# Designing a minibinder against a Streptomyces ribonucleoside-diphosphate reductase

Target sequence, possibly a single domain of the enzyme: MSIKADVRAERRLRSRTRAFTVGSASGHLTVSQTSGGVPVRVEIRMAKQGSTLNGLLDLLSVSLSRGLGAGVPLGDLLGDCLSTRFEPAGMTDDPQIPHATSVTDYVARRLALDCLAYEQRQELGVLTREERTSGEQRVWPLPAQVARPRHS

Starting binder, 91 residues: MKKLEEFLKADDDFIFEPGESIDVPLSKEEIKYLLENYSSEELLEIMKEVAKEDGAESDEYIFIRDEEGDVYLAYRIKKDENGEYEVFRIV

Predicted complex (target, then binder):
Amino acid sequence: MSIKADVRAERRLRSRTRAFTVGSASGHLTVSQTSGGVPVRVEIRMAKQGSTLNGLLDLLSVSLSRGLGAGVPLGDLLGDCLSTRFEPAGMTDDPQIPHATSVTDYVARRLALDCLAYEQRQELGVLTREERTSGEQRVWPLPAQVARPRHS
Amino acid sequence: MKKLEEFLKADDDFIFEPGESIDVPLSKEEIKYLLENYSSEELLEIMKEVAKEDGAESDEYIFIRDEEGDVYLAYRIKKDENGEYEVFRIV
Repeated sequence: MSIKADVRAERRLRSRTRAFTVGSASGHLTVSQTSGGVPVRVEIRMAKQGSTLNGLLDLLSVSLSRGLGAGVPLGDLLGDCLSTRFEPAGMTDDPQIPHATSVTDYVARRLALDCLAYEQRQELGVLTREERTSGEQRVWPLPAQVARPRHS
Repeated sequence: MKKLEEFLKADDDFIFEPGESIDVPLSKEEIKYLLENYSSEELLEIMKEVAKEDGAESDEYIFIRDEEGDVYLAYRIKKDENGEYEVFRIV
């Protein structure tokens, strides 16, 4: 086994970690992408929470990541997460997502904004305030087309 | 072989610090081989090349992760004013 072959660029991932607050609770969201910019792993961790919540979030993180690895479109995975309701919930520190009904709802909205095209987010109902204000495109142009991302 | 969190006594803020990182996924067997067959100095030189090839910035990390995502080695990247890279192992 050659360590240089094992650390080649095509095996490496680029990860970005964002801190967030939902209600009174804080956490971190990490997304890992291939060199081509394709998300392949999601990790969610809450600070100072009991093992039950973090255990469930670890399971969700593994399940989302396995779905991505199996070629499930991100939009489909996030659609199942949106609008879930459980504590912690409430106001967030993210100006694009002022309120969330759960940590899972927040994460889904954040991932959609970061990773999905406008048309996919429109179908999921995840638009910024500015995008909603610009809704003139939605009045009477051609019907919106659903674009599903292709995963390698 | 010990996971990074076993060395750091579960300080989650350290591993999840906001920012960017380069993740190197290896199997547990590959990680064991790496730890048994390379000196710390050899690993630092390899990770400097990784940072340079990636175009990394100062204060980003390199994490060696297994197939479950657990971190076994971590390095902090520094880029000096001349664009030369230094890499520091975090336990």

The site combined a helical stretch of the target, bearing I3, D6, V7 and R11, with R12 and an arginine-rich sheet that included R14, R16, H28, E43 and R45. The binder's first strand paired with target L13, S15 and T17, while its helices lay against I3, V7 and R12.

All structures and effects on binding below came from computation and should be read as plausible estimates, not measurements. Each mutant carried substitutions in the binder and was compared with the parent sequence, the best design up to that point.

## L26->N and A56->D

Loop residue L26 rested against target D6, while A56 had no regular partner. The mutant was predicted to be severely damaging, and no reliable binding arrangement emerged. A polar residue may have been a poor replacement for leucine's packing surface, although the added aspartate could also have been responsible.

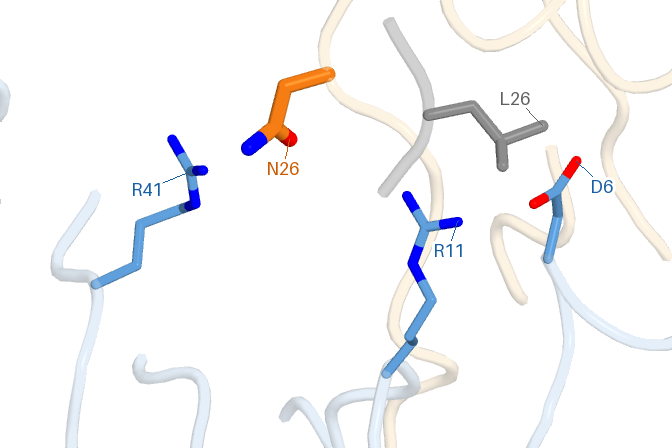
L26->N is overlaid on the parent's pose near target D6, R11 and R41, with the old side chain gray, the new one orange and target residues blue. Each close-up shows one of several predicted models, with close polar atoms joined by dashes; some don't hold up in repeat predictions, and the text doesn't count them.

## E30->A and E60->D

E30, in the first helix, touched target M1 and formed a salt bridge with R11, close to the like-charged D6. E60, in the second strand, paired with target R14. This mutant came out behind in the prediction. D60 kept its salt bridge, but A30 only grazed target I3, suggesting that the R11 pairing was worth more than relief from D6.

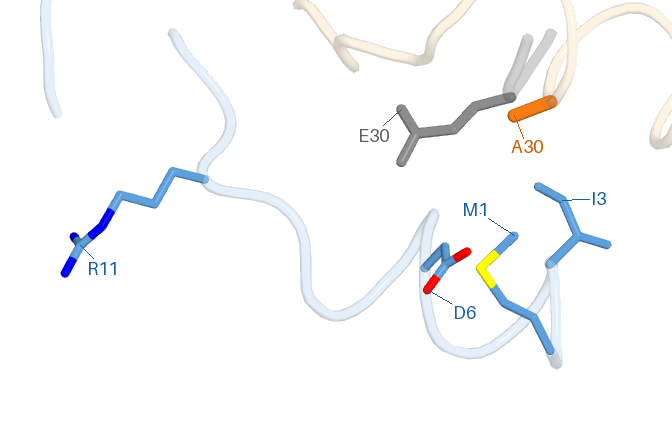
E30->A is shown with target M1, I3, D6 and R11.

## L34->I and V50->K

L34 in the first helix covered target I3, and V50 in the second lay against V7 and R12. The substitutions were predicted to diminish binding sharply, leaving no dependable model of the complex. Lysine plausibly clashed with both a nonpolar valine and a positive arginine, and β-branched isoleucine is less suited to helices than leucine.

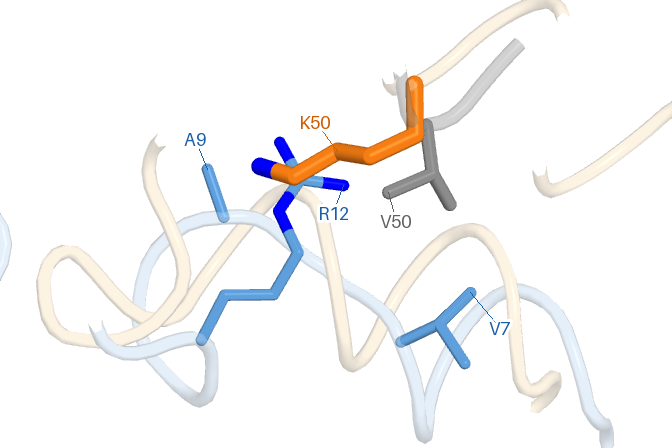
V50->K is overlaid on the parent's pose beside target V7, A9 and R12.

## F16->W and D23->E

Loop residue F16 contacted target H28 and R45. D23, in the first strand, paired its backbone with target L13 and hydrogen-bonded to S15. The pair was predicted to be helpful, and the mutant became the parent sequence. E23 kept both bonds and added packing against L13 and S15, whereas W16 merely brushed H28. Glutamate's extra reach may explain the gain, but neither substitution was tested alone.

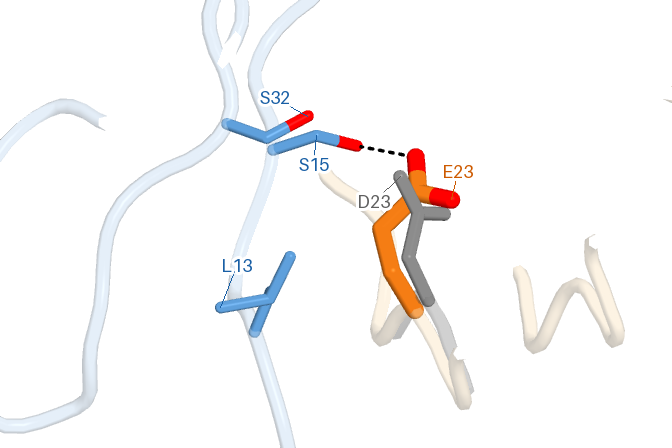
D23->E is shown with target L13, S15 and S32.

## L26->Y and E53->K

L26 now lightly touched target D6, V7 and R11, and E53 in the second helix formed a salt bridge with R12. The mutant fell far behind in the prediction and had no trustworthy docked structure. Charge reversal beside R12 probably turned attraction into repulsion, and tyrosine, like asparagine earlier, may have fitted leucine's space poorly.

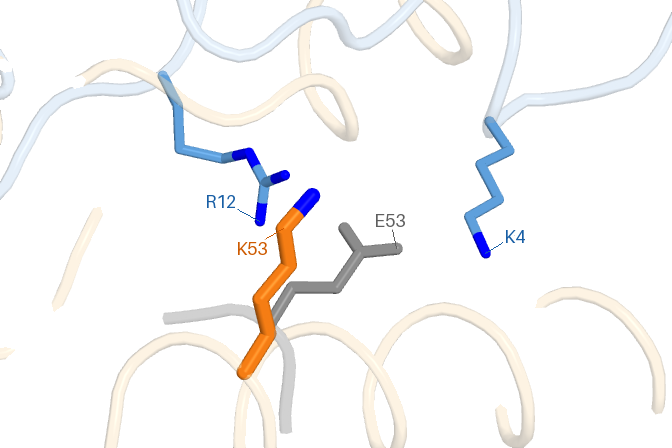
E53->K is overlaid on the parent's pose near target K4 and R12.

## I22->D and E23->S

In the paired strand, I22 lay against target R12 and R14, and E23 against L13 and S15. Predicted binding dropped steeply. D22 formed salt bridges with both arginines, but the binder shifted and its E53 lost R12. S23 kept the hydrogen bonds without the packing. New charge pairs apparently could not replace side-chain fit along this strand.

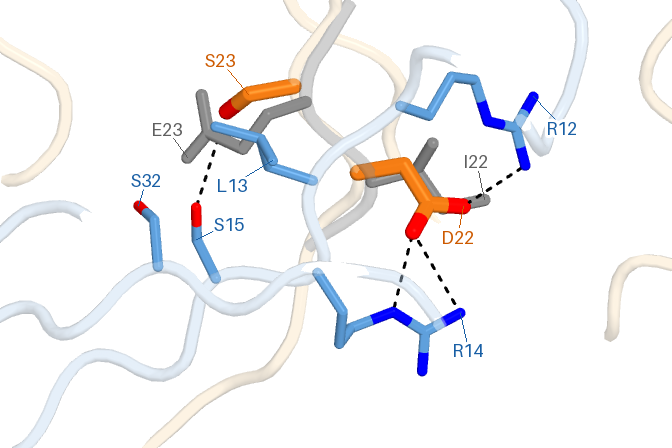
I22->D and E23->S are shown with target R12, L13, R14, S15 and S32.

## E20->D and D54->H

Strand residue E20 formed a salt bridge with target R14, and helix residue D54 formed one with R12. The combination was predicted to be very harmful. D20 paired with target R16 instead, while H54 touched R12 without a salt bridge. Losing a negative charge against this basic surface was a likely cost, perhaps compounded by the shorter reach at position 20.

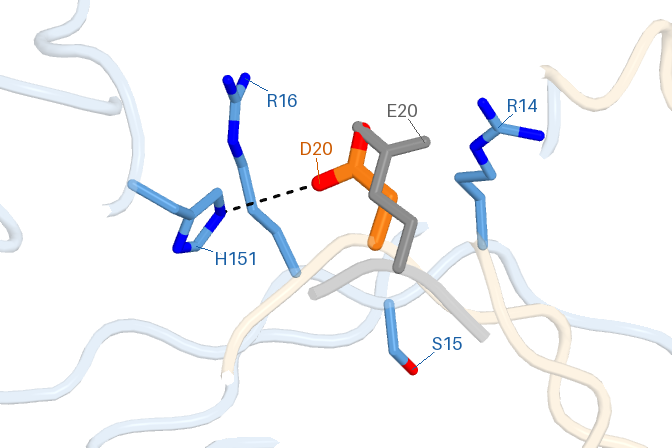
E20->D is shown with target R14, S15, R16 and H151.

## E67->H and E68->Q

Both loop glutamates only skimmed target R41. Their replacement was predicted to be tolerated, with no clear gain, so the parent sequence was kept. Neither new residue held a contact, and binder E23 picked up a salt bridge with R41. These peripheral charges seemed dispensable.

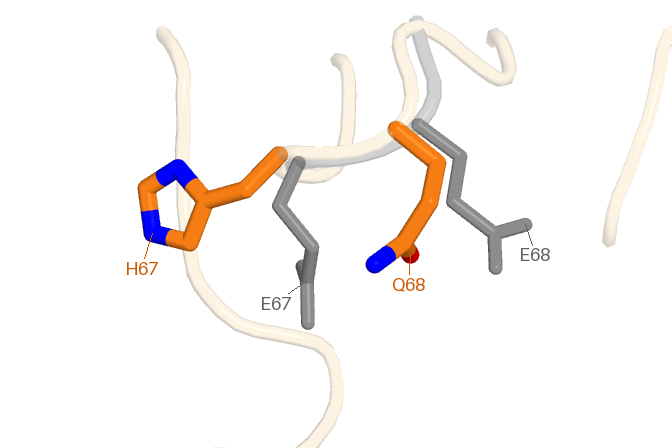
E67->H and E68->Q are shown with no target residue close enough to draw.

## I22->L and E67->F

I22 lay against target R12 and R14, while E67 was at the fringe near R41. The mutant was predicted to diminish binding. L22 retained only R12, F67 reached target R8, and the binder moved, losing the G19 backbone bond to target T17 and the E30 salt bridge to R11. Either altered branching or the new aromatic contact may have pulled it out of position.

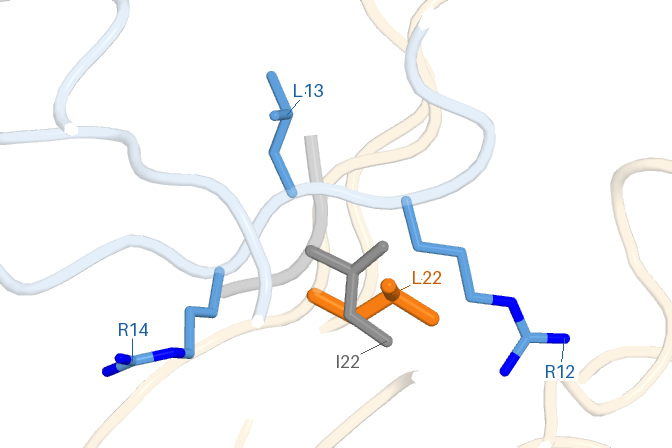
I22->L is shown with target R12, L13 and R14.

## I15->Y and G69->S

I15 touched target H28, and G69, in another loop, barely reached R41. The substitutions were predicted to be harmless but no improvement, and were not kept. Y15 left H28, while S69 hydrogen-bonded to R41 and binder E23 formed a salt bridge with it. Small losses and gains may have cancelled.

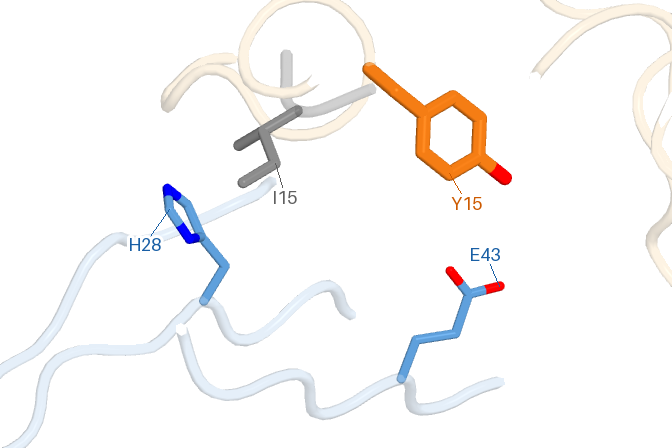
I15->Y is shown with target H28 and E43.

## G19->L and L43->I

G19 paired its backbone with target T17, and L43 in the second helix had no lasting target contact. This mutant was predicted to boost binding greatly and became the parent sequence.

L19 kept the backbone bond, and I43 stayed off the interface. The gains lay elsewhere: binder L4 settled against target T17, and E5 against H28 with a salt bridge to R45, although E20 lost R14. Replacing flexible glycine may have steadied the strand and helped position the N-terminal segment, but an internal effect of I43 could not be excluded.

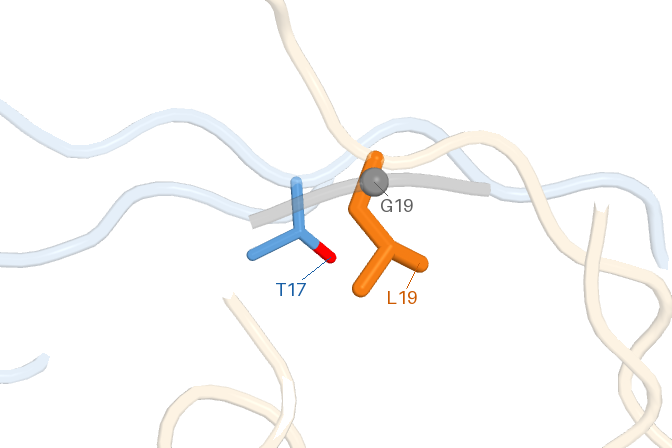
G19->L is shown with target T17.

## S21->H and I22->L

S21 paired its backbone with target S15, and I22 rested on R12. The prediction placed the mutant behind its parent. H21 added packing on S15 and a hydrogen bond to T17, but L22 moved to R14. Binder L4 lost target T17, and D54 exchanged R12 for R14. The local gains seemingly came at the expense of neighboring contacts.

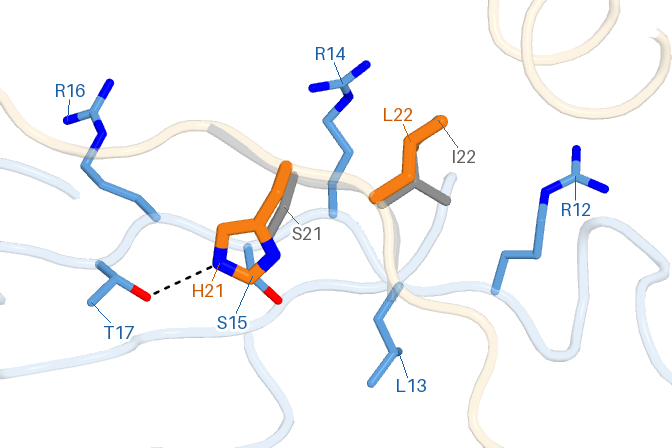
S21->H and I22->L are shown with target R12 through T17.

## K2->E and P25->I

K2 had no regular target partner, while P25, ending the first strand, packed against target R11 and hydrogen-bonded to it through the backbone. The pair was predicted to be harmful. E2 barely reached target R45. I25, with the amide hydrogen that proline lacks, paired backbones with R11 and packed on L13. Binder L4 and L8, however, lost target T17 and A19, which may have outweighed the longer pairing.

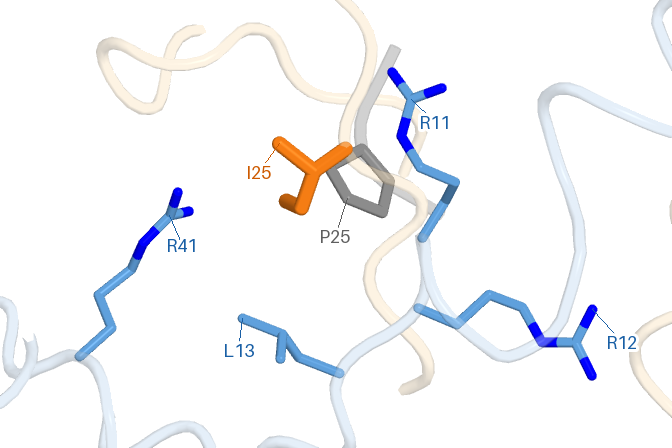
P25->I is shown with target R11, R12, L13 and R41.

## P18->S and I77->A

P18, just before the first strand, lay against target R16 and R18. I77 in the third strand was away from the interface. This mutant came out behind in the prediction. S18 made only glancing contacts, and binder L4 and L8 left their partners, although E17 gained a backbone bond to target A19. Proline's rigidity may have mattered, or the smaller A77 may have loosened the fold.

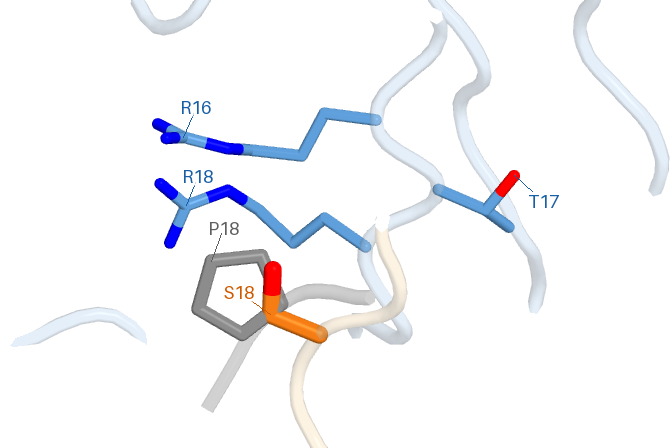
P18->S is shown with target R16, T17 and R18.

## I22->L and P25->I

I22 and P25 rested on target R12 and R11, respectively. Together the substitutions were predicted to be damaging. L22 switched to target R14, and I25 again paired with R11 and touched L13. The binder shifted, losing the L4 and L8 contacts and the E5 salt bridge to target R45. Every mutant carrying either substitution had fallen behind, suggesting that the original shapes held the strand in a better position.

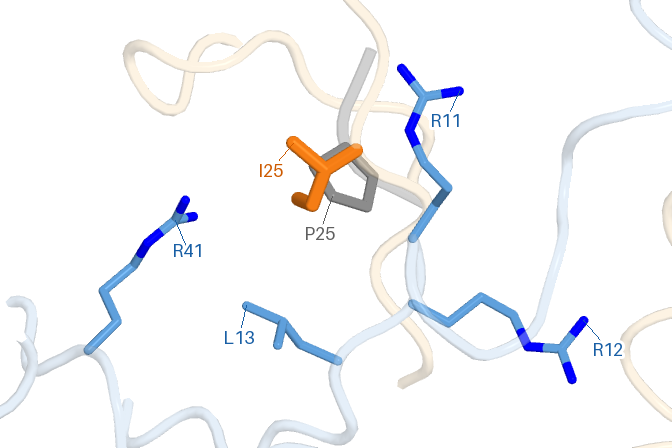
P25->I is shown with target R11, R12, L13 and R41.

## E23->K and E30->Q

E23 lay across target L13 and S15, and E30 paired with R11 near D6. A large loss of binding was predicted. K23 kept its hydrogen bonds but no longer packed on L13. Q30 touched target I3 and hydrogen-bonded to D6, giving up the salt bridge, and the shifted binder lost N-terminal contacts. Added positive charge probably suited this arginine-rich site poorly.

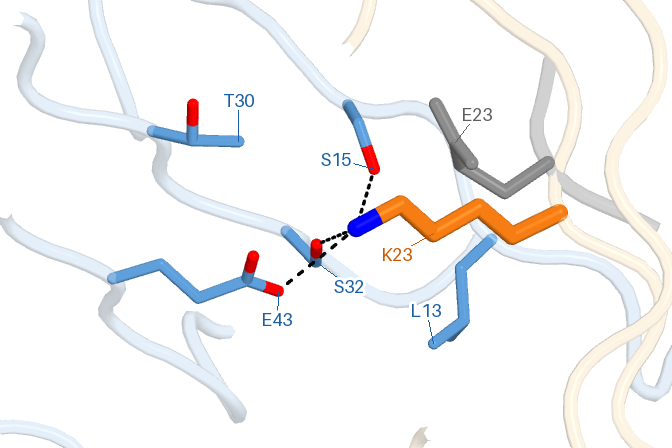
E23->K is shown with target L13, S15, T30, S32 and E43.

## I46->P and E49->W

Both residues sat in the second helix, where I46 brushed target I3 and V7 and E49 had no consistent partner. The mutant was predicted to be highly damaging, and no convincing complex formed. Proline likely broke the helix that presented binder V50, E53 and D54, though the bulky tryptophan may have contributed.

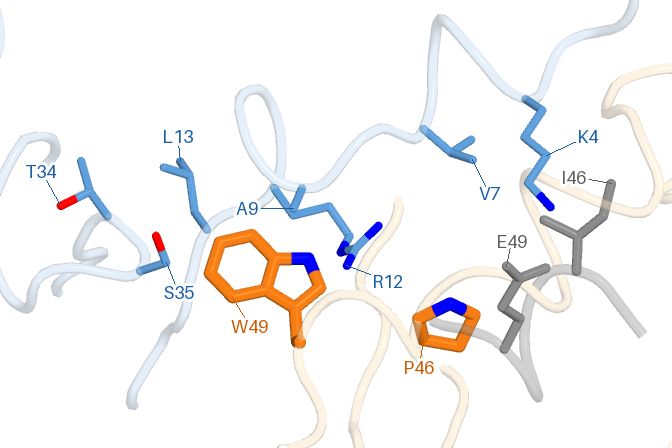
I46->P and E49->W are overlaid on the parent's pose near target K4, V7, A9, R12, L13, T34 and S35.

## L8->N and Y38->V

Loop residue L8 rested on target A19. Y38, in another loop, covered target I3 and hydrogen-bonded to its backbone. The mutant came out far behind in the prediction. N8 only grazed target H28, V38 lost contact, and the salt bridges from binder D54 to target R12 and binder R65 to target E43 disappeared. The substitutions probably loosened both ends of the interface.

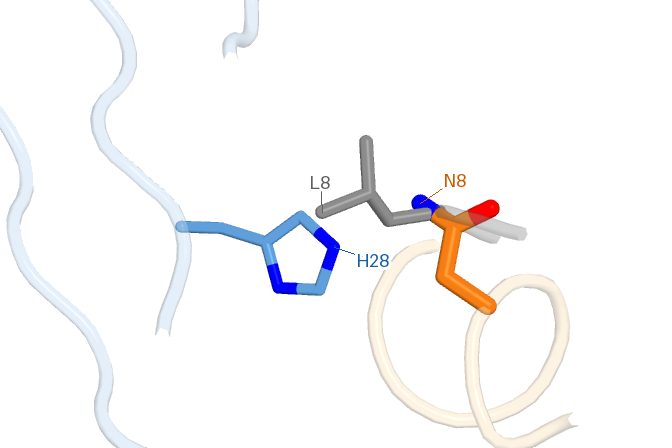
L8->N is shown near target H28, with the old binder overlaid on the new pose.

## The resulting design

The best design carried F16->W, G19->L, D23->E and L43->I. It came out far ahead of the starting binder in the prediction, with a confidently modelled interface.

Final sequence: MKKLEEFLKADDDFIWEPLESIEVPLSKEEIKYLLENYSSEEILEIMKEVAKEDGAESDEYIFIRDEEGDVYLAYRIKKDENGEYEVFRIV

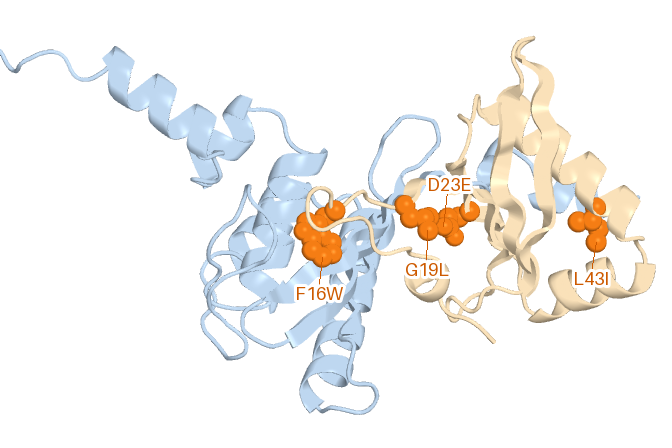
The final complex is shown with the target pale blue, the binder pale orange and the substituted side chains as orange spheres.

## What the target wants from a binder

The predictions favored a strand running from binder position 19 to 25, paired with target T17, S15 and L13. They preferred leucine at 19, isoleucine at 22, glutamate at 23 and prolines at 18 and 25, although substitutions came in pairs and individual credit remained uncertain.

Acidic binder residues suited the target's arginines: E5 for R45, E20 for R16, E30 for R11, E53 and D54 for R12, and E60 for R14. Nonpolar or aromatic side chains completed the fit, with binder L34 and Y38 on target I3, V24 on V7, V50 on R12, L26 beside D6, and L4 and L8 on T17 and A19. The loop at binder positions 67 to 69 accepted several polar replacements.

The predictions argued against lysines facing the basic surface, removing the central acidic residues, making packing residues polar, and placing proline in the second helix. Extra hydrogen bonds or salt bridges brought no predicted benefit when they came with a displaced binder or a detached N-terminal segment.